Side-chain replacements in a nanobody against an isochorismatase

The target, an isochorismatase from Actinomycetes (possibly a single domain of it): MNSHEVIRTEVAQVLSLRPEEIGDDHNLADLGMTSMELMGLVNRWRKRGLRVSFDTLVEKPTLAAWVDHLEAVS

The starting nanobody: QVQLVQSGGGLVQAGGSLRLSCAASVRISSSTLMGWYRQAPGKQRELVADIIGGFLSNYADSGKGRFTISRDNAKNTVYLQMNRLKPEDTAVYYCHAIDLEDPEFSAWGQGTQVTVSS

Computed backbone of the complex, before any changes:
Amino acid sequence: MNSHEVIRTEVAQVLSLRPEEIGDDHNLADLGMTSMELMGLVNRWRKRGLRVSFDTLVEKPTLAAWVDHLEAVS
Amino acid sequence: QVQLVQSGGGLVQAGGSLRLSCAASVRISSSTLMGWYRQAPGKQRELVADIIGGFLSNYADSGKGRFTISRDNAKNTVYLQMNRLKPEDTAVYYCHAIDLEDPEFSAWGQGTQVTVSS
């Protein structure tokens, strides 16, 4: 199971932000996430064995929603 | 089996604008990456912009700040708004779609010529 803070740190890394700059309900696209960065995160998470869904992440692009999805598919 | 039908394009003066459209023959899912590529004579096809979902886009440097990609999921259509066009933007523009969950679901549009005169 991935912790909320581990996921926040990974998302912050791809956005070149500090983890504390990402609120749980910030729209990650508004914070500068691109299609390329999303694909990279999904690939990383799938390599850890998580059954990550692009549809789910794209539908609700917030840290809170992504953490919920990643915990549900752990 | 997916067909992509492009429209827009043509001849425009430098500094002008064009809007390219690309409509899919079937429903496109949110996991489908759609984008625009271009190919000038003697050059390789290059990415211009792509988008997944409604908001997650990526732009090549050549059009950044001048080009905007957008997607209307209700119409299964992706658009490329091209502003402040330059002669260097002259190329055939191709629409592309690929489903990231099912890559056999992929297609190219037929291409549309964009010519920017000085």
């Amino acid at each position: 199971m991935n912790s909320h803070e581990v996921i926040r740190t990974e998302v912050a890394q791809v956005l070149s932000l500090r983890p504390e700059e990402i609120g749980d309900d910030h729209n990650l696209a508004d914070l500068g996430m691109t299609s390329m960065e999303l694909m990279g995160l999904v690939n990383r998470w799938r390599k850890r064995g998580l059954r990550v869904s692009f549809d789910t992440l794209v539908e609700k692009p917030t840290l809170a929603a992504w953490v919920d999805h990643l915990e549900a598919v752990s | 089996q997916v067909q992509l039908v492009q429209s827009g394009g043509g001849l425009v003066q430098a500094g002008g604008s064009l809007r390219l459209s690309c409509a899919a023959s079937v429903r496109i899912s949110s996991s489908t990456l759609m984008g625009w590529y271009r190919q000038a004579p003697g050059k390789q096809r290059e990415l211009v912009a792509d988008i997944i979902g409604g908001f997650l886009s990526n732009y090549a440097d050549s059009g950044k700040g001048r080009f905007t990609i957008s997607r209307d999921n209700a119409k299964n259509t992706v658009y490329l708004q091209m502003n402040r066009l330059k002669p260097e933007d002259t190329a055939v523009y191709y629409c592309h779609a690929i489903d990231l969950e099912d890559p056999e679901f992929s297609a190219w549009g037929q291409g549309t010529q964009v010519t920017v005169s000085s």

The site is largely helical. It combines a nonpolar surface, including target A29, M33, L38, M39, F54 and V58, with the polar target residues S35, R46 and D55. Numbering is sequential along each chain and follows no antibody scheme.

In the starting binder, CDR1 hydrogen-bonds to target D55 through S30 and S31 and rests L33 on target M39. CDR2 meets target S35 through D50, I52 and the backbone of S57, while its F55 and L56 lie against the nonpolar surface. CDR3 supplies L100, on target M39 and F54, and E101, which forms a salt bridge with target R46.

All structures and binding changes here are computed, and none is confirmed by measurement. Each variant is made from and compared with the template, meaning the best design so far. Replacements always refer to the binder.

1. Problem: Determine whether the G53F variant is predicted to retain, exceed or fall short of the binding of the template. Solution: It falls far short. Binder G53, in CDR2, only grazes target V58, and with phenylalanine there the model finds no reliable binding position. A nearby nonpolar surface does not guarantee room for a ring. The glycine may be needed for its small size or for the backbone angles it allows. The starting design remains the template.

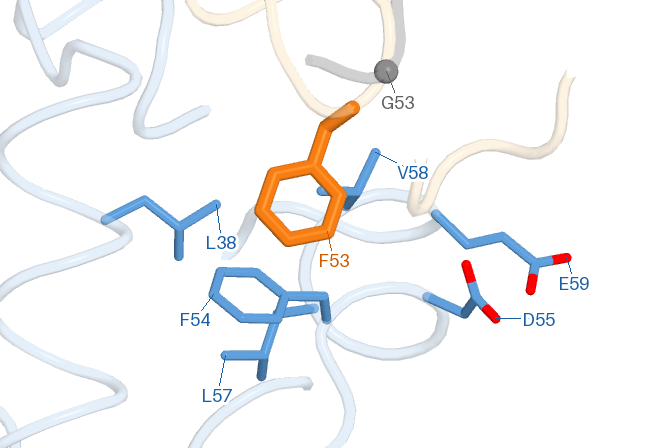
G53F laid onto the template's pose near target F54, D55 and V58, with the old side chain gray, the new one orange and target residues blue. The close-ups each come from a single predicted structure, whose polar contacts are dashed; only those that persist from model to model count as bonds in the text.

2. Problem: Is predicted binding worse or better with D99N/F105Y? Solution: Neither; it is essentially unchanged. These CDR3 positions make no lasting contact with the target before or after replacement, which probably explains why losing a charge and adding a hydroxyl matter so little. Elsewhere, binder S31 gains a hydrogen bond to target D55 and binder F55 reaches target V58, without evident benefit. The replacements are not kept.

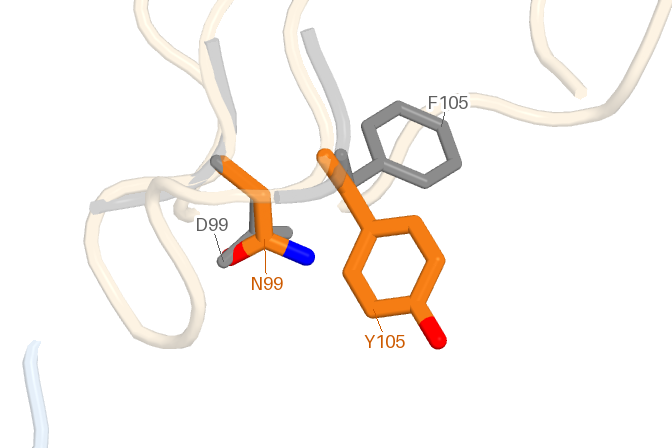
D99N/F105Y, with no target residue close enough to be drawn.

3. Problem: Does I52L impair binding in the model? Solution: No, it improves predicted binding. In CDR2, isoleucine lies against the small, polar target S35, whereas leucine lies against target F54 and V58. Moving the branch one carbon farther from the backbone seems to let the same hydrocarbon bulk find better-matched, nonpolar partners. Binder L56 now also touches target S35, and binder S31 adds a hydrogen bond to target D55. This variant becomes the template.

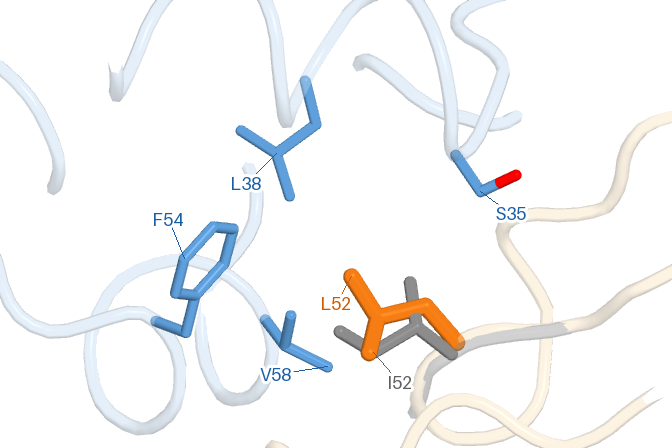
I52L with target S35, L38, F54 and V58.

4. Problem: Determine whether S31I/L56I/S57Y is expected to retain, exceed or fall short of the template's binding. Solution: It falls short, and its placement on the target is uncertain. In the template, binder S31 hydrogen-bonds to target D55, binder L56 covers target A29, M33, S35 and L38, and binder S57 pairs its backbone with target S35. The variant removes a bonding hydroxyl, reshapes a well-packed side chain and adds a ring beside the backbone pairing. Any of these could be responsible, and none is kept.

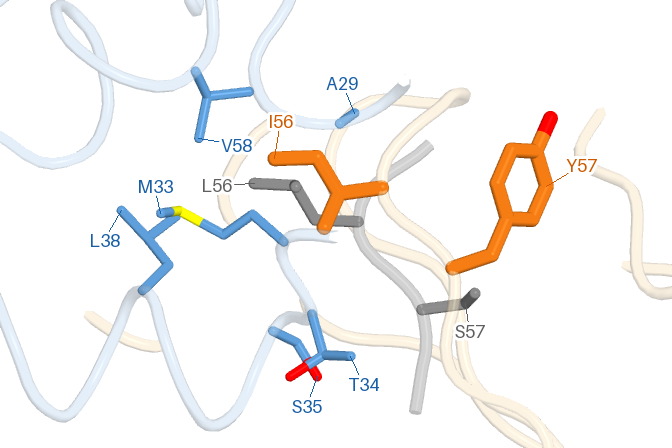
L56I and S57Y with target A29, M33, S35, L38 and V58.

5. Problem: Is modelled binding worse or better with L100I? Solution: Much worse. Binder L100, in CDR3, sits against target M39 and F54, and the isoleucine variant has no dependable docked structure. The two side chains are equal in size and similarly nonpolar, so shape is the likely cause: branching next to the backbone may crowd the loop or shorten its reach. The template keeps L100.

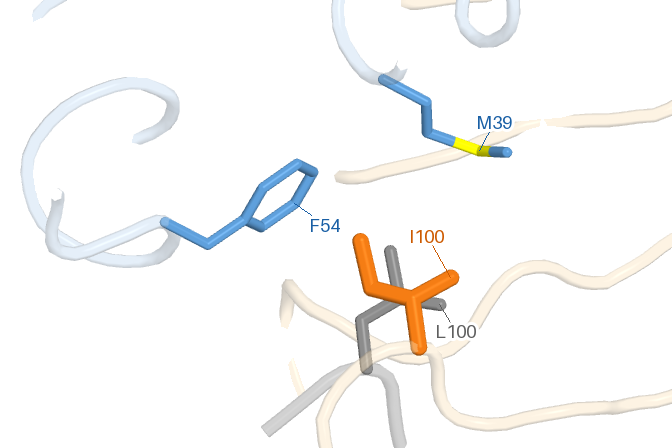
L100I with target M39 and F54.

6. Problem: Does L52T/L56Q/N58D impair predicted binding? Solution: Yes, severely. In the template's CDR2, L52 contacts target F54 and V58, L56 spans the patch around target M33 and L38, and N58 touches target M36. The variant cannot be placed with confidence. All three replacements raise polarity against nonpolar partners, and burying polar groups without bonding partners is costly. That is a plausible cause, although the individual effects cannot be separated. The variant is dropped.

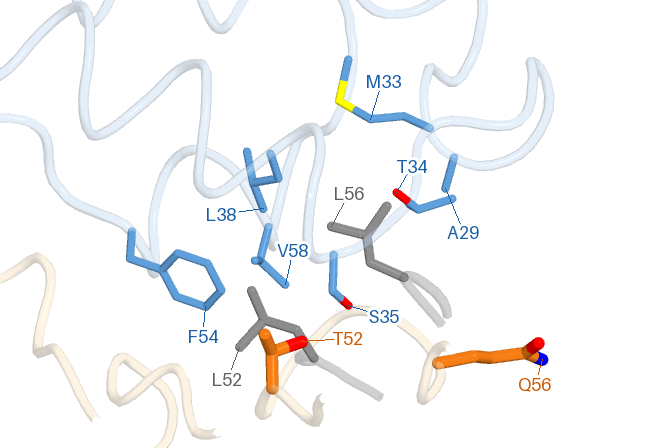
L52T and L56Q with target M33, S35, L38, F54 and V58.

7. Problem: Determine whether G53V/L56A is computed to retain, exceed or fall short of the template's binding. Solution: It falls short by a wide margin, with no convincing complex. Valine adds branched bulk where binder G53 skims target V58. Alanine removes most of the side chain that covers target A29, M33, S35 and L38. Crowding at one position, a cavity at the other, or both could account for the loss. The template stands.

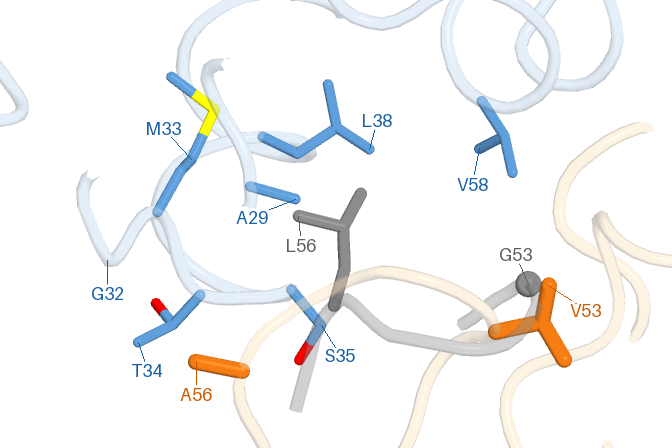
G53V/L56A with target A29, M33, S35, L38 and V58.

8. Problem: Is binding expected to be worse or better with N58Y/L100Y? Solution: Far worse. Large phenolic rings replace binder N58, beside target M36, and binder L100, against target M39 and F54, and the model no longer settles on an arrangement. A poor fit at position 100 would agree with the sensitivity seen with L100I, but N58Y may contribute too. Neither is carried forward.

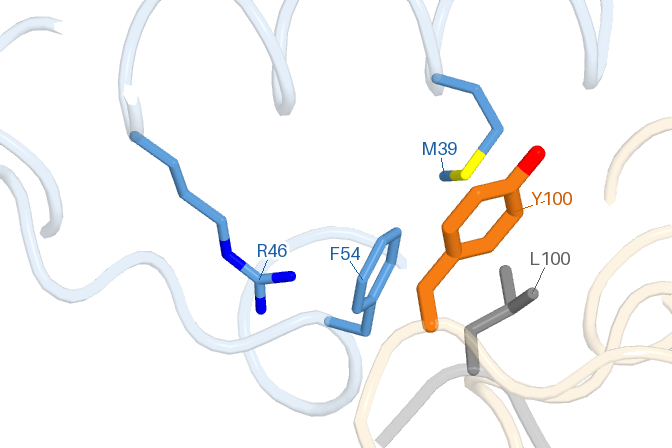
L100Y with target M39, R46 and F54.

9. Problem: Does L33Y impair modelled binding? Solution: Yes, greatly. Binder L33, in CDR1, makes a nonpolar contact with target M39, and the tyrosine variant yields no trustworthy pose. Methionine often packs well against aromatic rings, but here the space may be too tight for a long, rigid side chain with a polar tip. L33 stays.

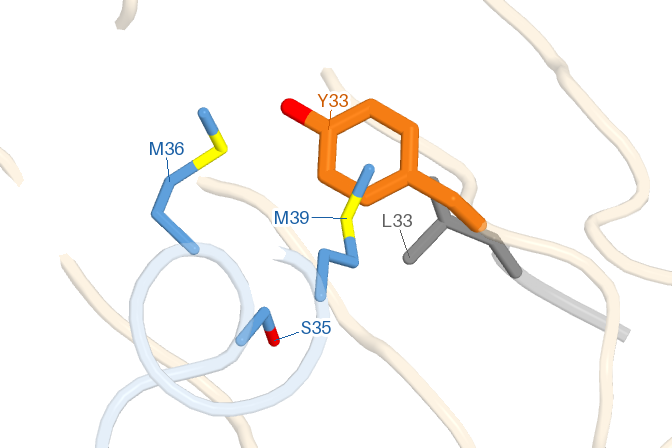
L33Y with target S35, M36 and M39.

10. Problem: Determine whether S29K/S30Y/L33R is predicted to retain, exceed or fall short of the template's binding. Solution: It falls far short. In the template's CDR1, S29 brushes target D55, S30 hydrogen-bonds to it and touches target V58, and L33 meets target M39. No clear binding mode survives. Lysine might seem suited to a nearby aspartate, but the variant also gives up the small serine at 30 and puts a charge where leucine meets methionine. Either could outweigh any attraction. The template is unchanged.

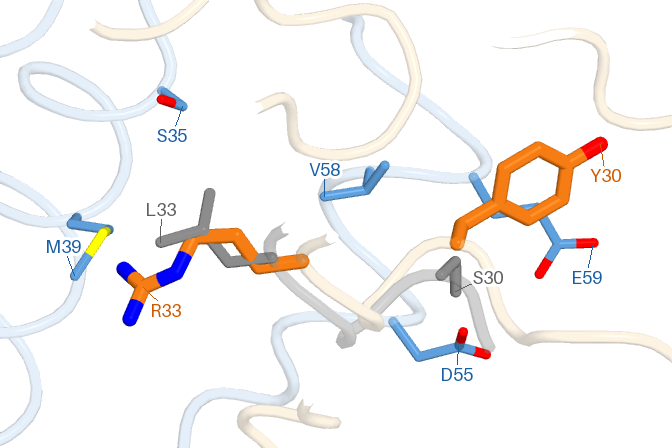
S30Y and L33R with target S35, M39, D55, V58 and E59.

11. Problem: Is computed binding worse or better with L33F? Solution: Worse. Phenylalanine preserves the nonpolar character of the residue facing target M39, yet the variant's position on the target is unresolved. Since both aromatic replacements lose, the ring itself probably fits poorly, and tyrosine's hydroxyl may explain its larger penalty. Leucine is again retained.

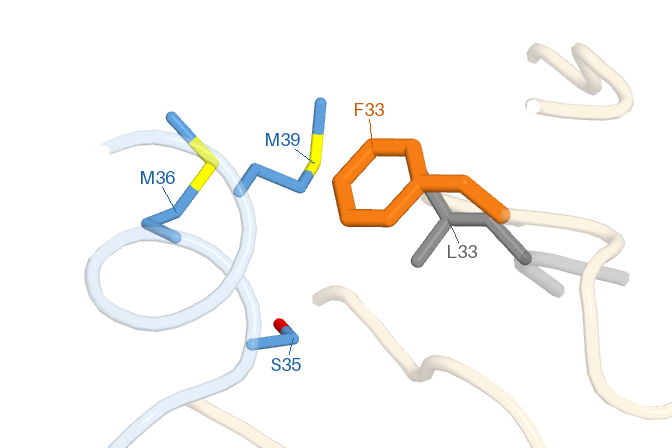
L33F with target S35, M36 and M39.

12. Problem: Does S57R impair predicted binding? Solution: No; binding is left about intact. Serine and arginine at this CDR2 position make the same backbone-to-backbone hydrogen bond with target S35. A main-chain contact can survive a large change in side chain, and the arginine finds no target partner of its own. With no clear gain, S57R is not adopted.

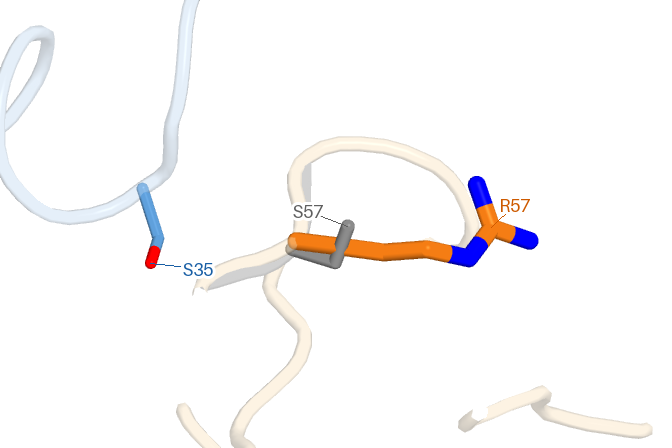
S57R with target S35.

13. Problem: Determine whether L33P/L100N is expected to retain, exceed or fall short of the template's binding. Solution: It falls a long way short, and no credible complex emerges. The variant loses both binder leucines that contact target M39, including the one that also meets target F54. Proline restricts the backbone and removes its amide hydrogen, while asparagine offers a polar group to a nonpolar surface. Both are plausible liabilities, and neither is kept.

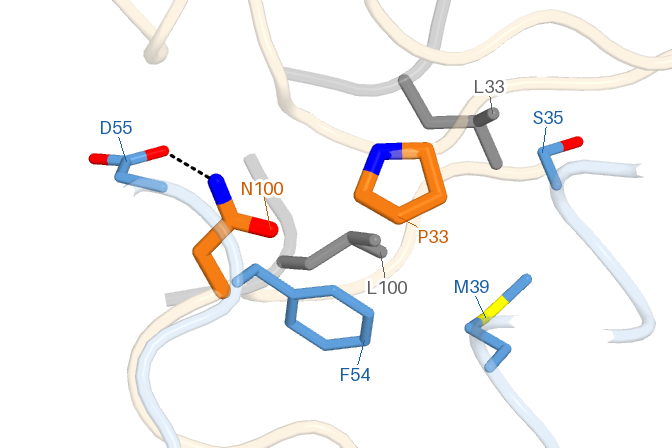
L33P/L100N with target S35, M39, F54 and D55.

14. Problem: Is predicted binding worse or better with F55L/L56F? Solution: Much better. The aromatic ring moves one place along CDR2. Binder F56 keeps leucine's contacts with target A29, M33, S35 and L38 and extends to target V58, P61 and W66. Binder L55 keeps target A29 and P61 but gives up V58, and binder L52 gains target L38. The ring appears to fill this broad nonpolar patch more fully from position 56, perhaps helped by its smaller neighbor, though the gain can be assigned only to the pair. This variant becomes the template.

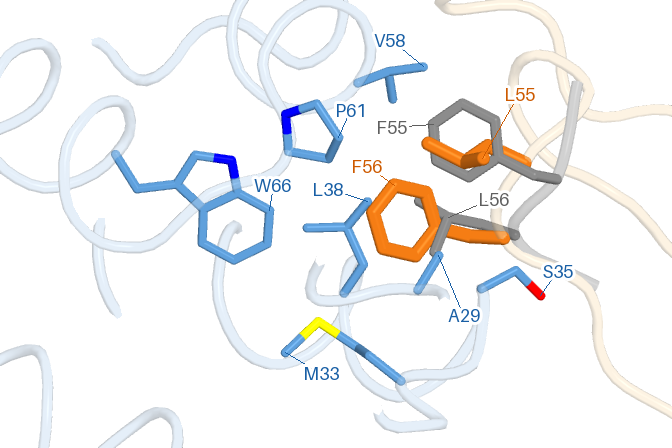
F55L/L56F with target A29, M33, S35, L38, V58, P61 and W66.

15. Problem: Does G54E/S57T/E101D impair binding in the model? Solution: No, predicted binding improves. Binder position 54 has no persistent target contact either way, and T57 preserves the backbone bond to target S35. In CDR3, D101 keeps the salt bridge with target R46 and the contacts with target F54, while adding hydrogen bonds to target S53 and the backbone of target D55. Binder L100 also gains a backbone hydrogen bond to target R46. Meanwhile, binder S31 trades its hydrogen bonds to target D55 for packing against target F54 and D55, and binder L55 leaves target P61. The shorter acid may fit this polar edge more closely, but E101D is not tested alone. All three replacements enter the template.

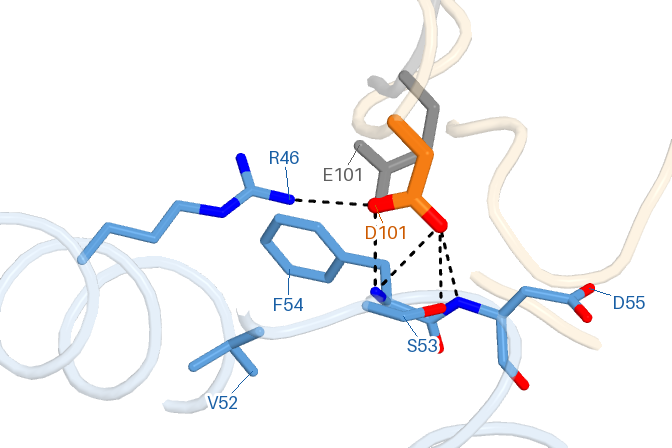
E101D with target R46, V52, S53, F54 and D55.

16. Problem: Determine whether S29A/M34L/D102N is computed to retain, exceed or fall short of the template's binding. Solution: It roughly retains it. Binder S29 has only a glancing contact with target D55, which alanine lacks, and binder positions 34 and 102 stay out of steady contact. Binder F56 picks up target W66, a contact that comes and goes between models, while binder S30 loses target V58. Such peripheral changes appear to matter little, and they are not kept.

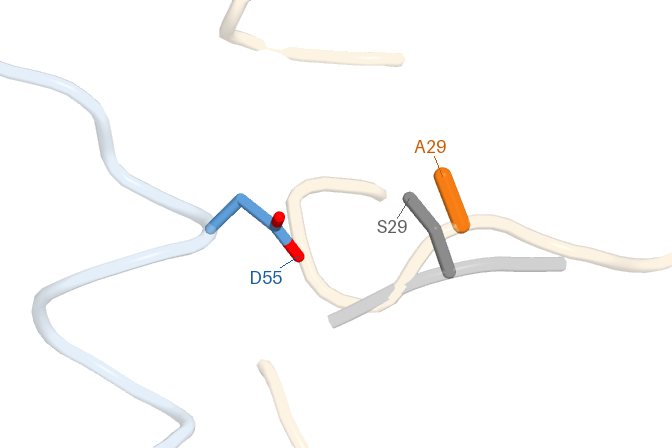
S29A with target D55.

The best design overall is variant 15, which carries I52L/G54E/F55L/L56F/S57T/E101D. It has a confidently modelled interface and is predicted to bind far better than the starting nanobody.

Its sequence: QVQLVQSGGGLVQAGGSLRLSCAASVRISSSTLMGWYRQAPGKQRELVADILGELFTNYADSGKGRFTISRDNAKNTVYLQMNRLKPEDTAVYYCHAIDLDDPEFSAWGQGTQVTVSS

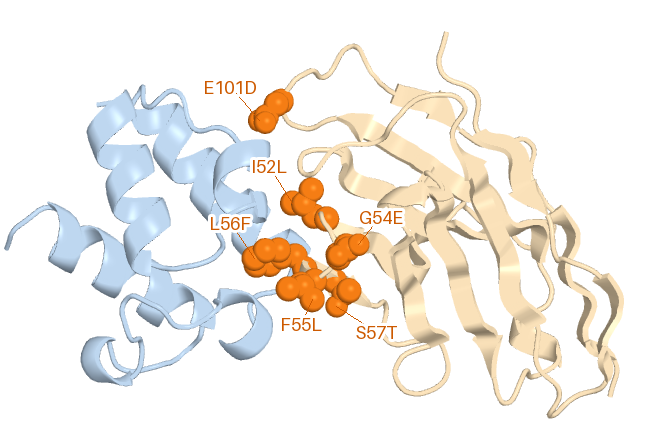
The whole final complex, with the target pale blue, the binder pale orange and side chains that differ from the start as orange spheres.

For this target, the predictions favor a closely fitted nonpolar core. In CDR2, that means leucine at 52 against target L38, F54 and V58, and phenylalanine at 56, paired with leucine at 55, over the patch formed by target A29, M33, L38, V58 and P61. Leucines at binder 33 and 100 cover target M39, with L100 also meeting target F54.

Around that core, the favored design has an acid at binder 101, aspartate in the best variant, facing target R46, S53 and the adjoining backbone. Binder D50 and the backbone at 57 hold target S35, and small serines at binder 30 and 31 lie beside target D55. The side chain at 57 has some latitude, as do the peripheral binder positions 29, 34, 99, 102 and 105 for the conservative changes tried.

The predictions argue against rings at binder 33, bulk in place of G53 and even an isoleucine at 100. Variants that make the core leucines polar or much smaller also fare badly, though always with several replacements at once. Nonpolar character alone is not enough in these models: the side chain's shape must also suit its position.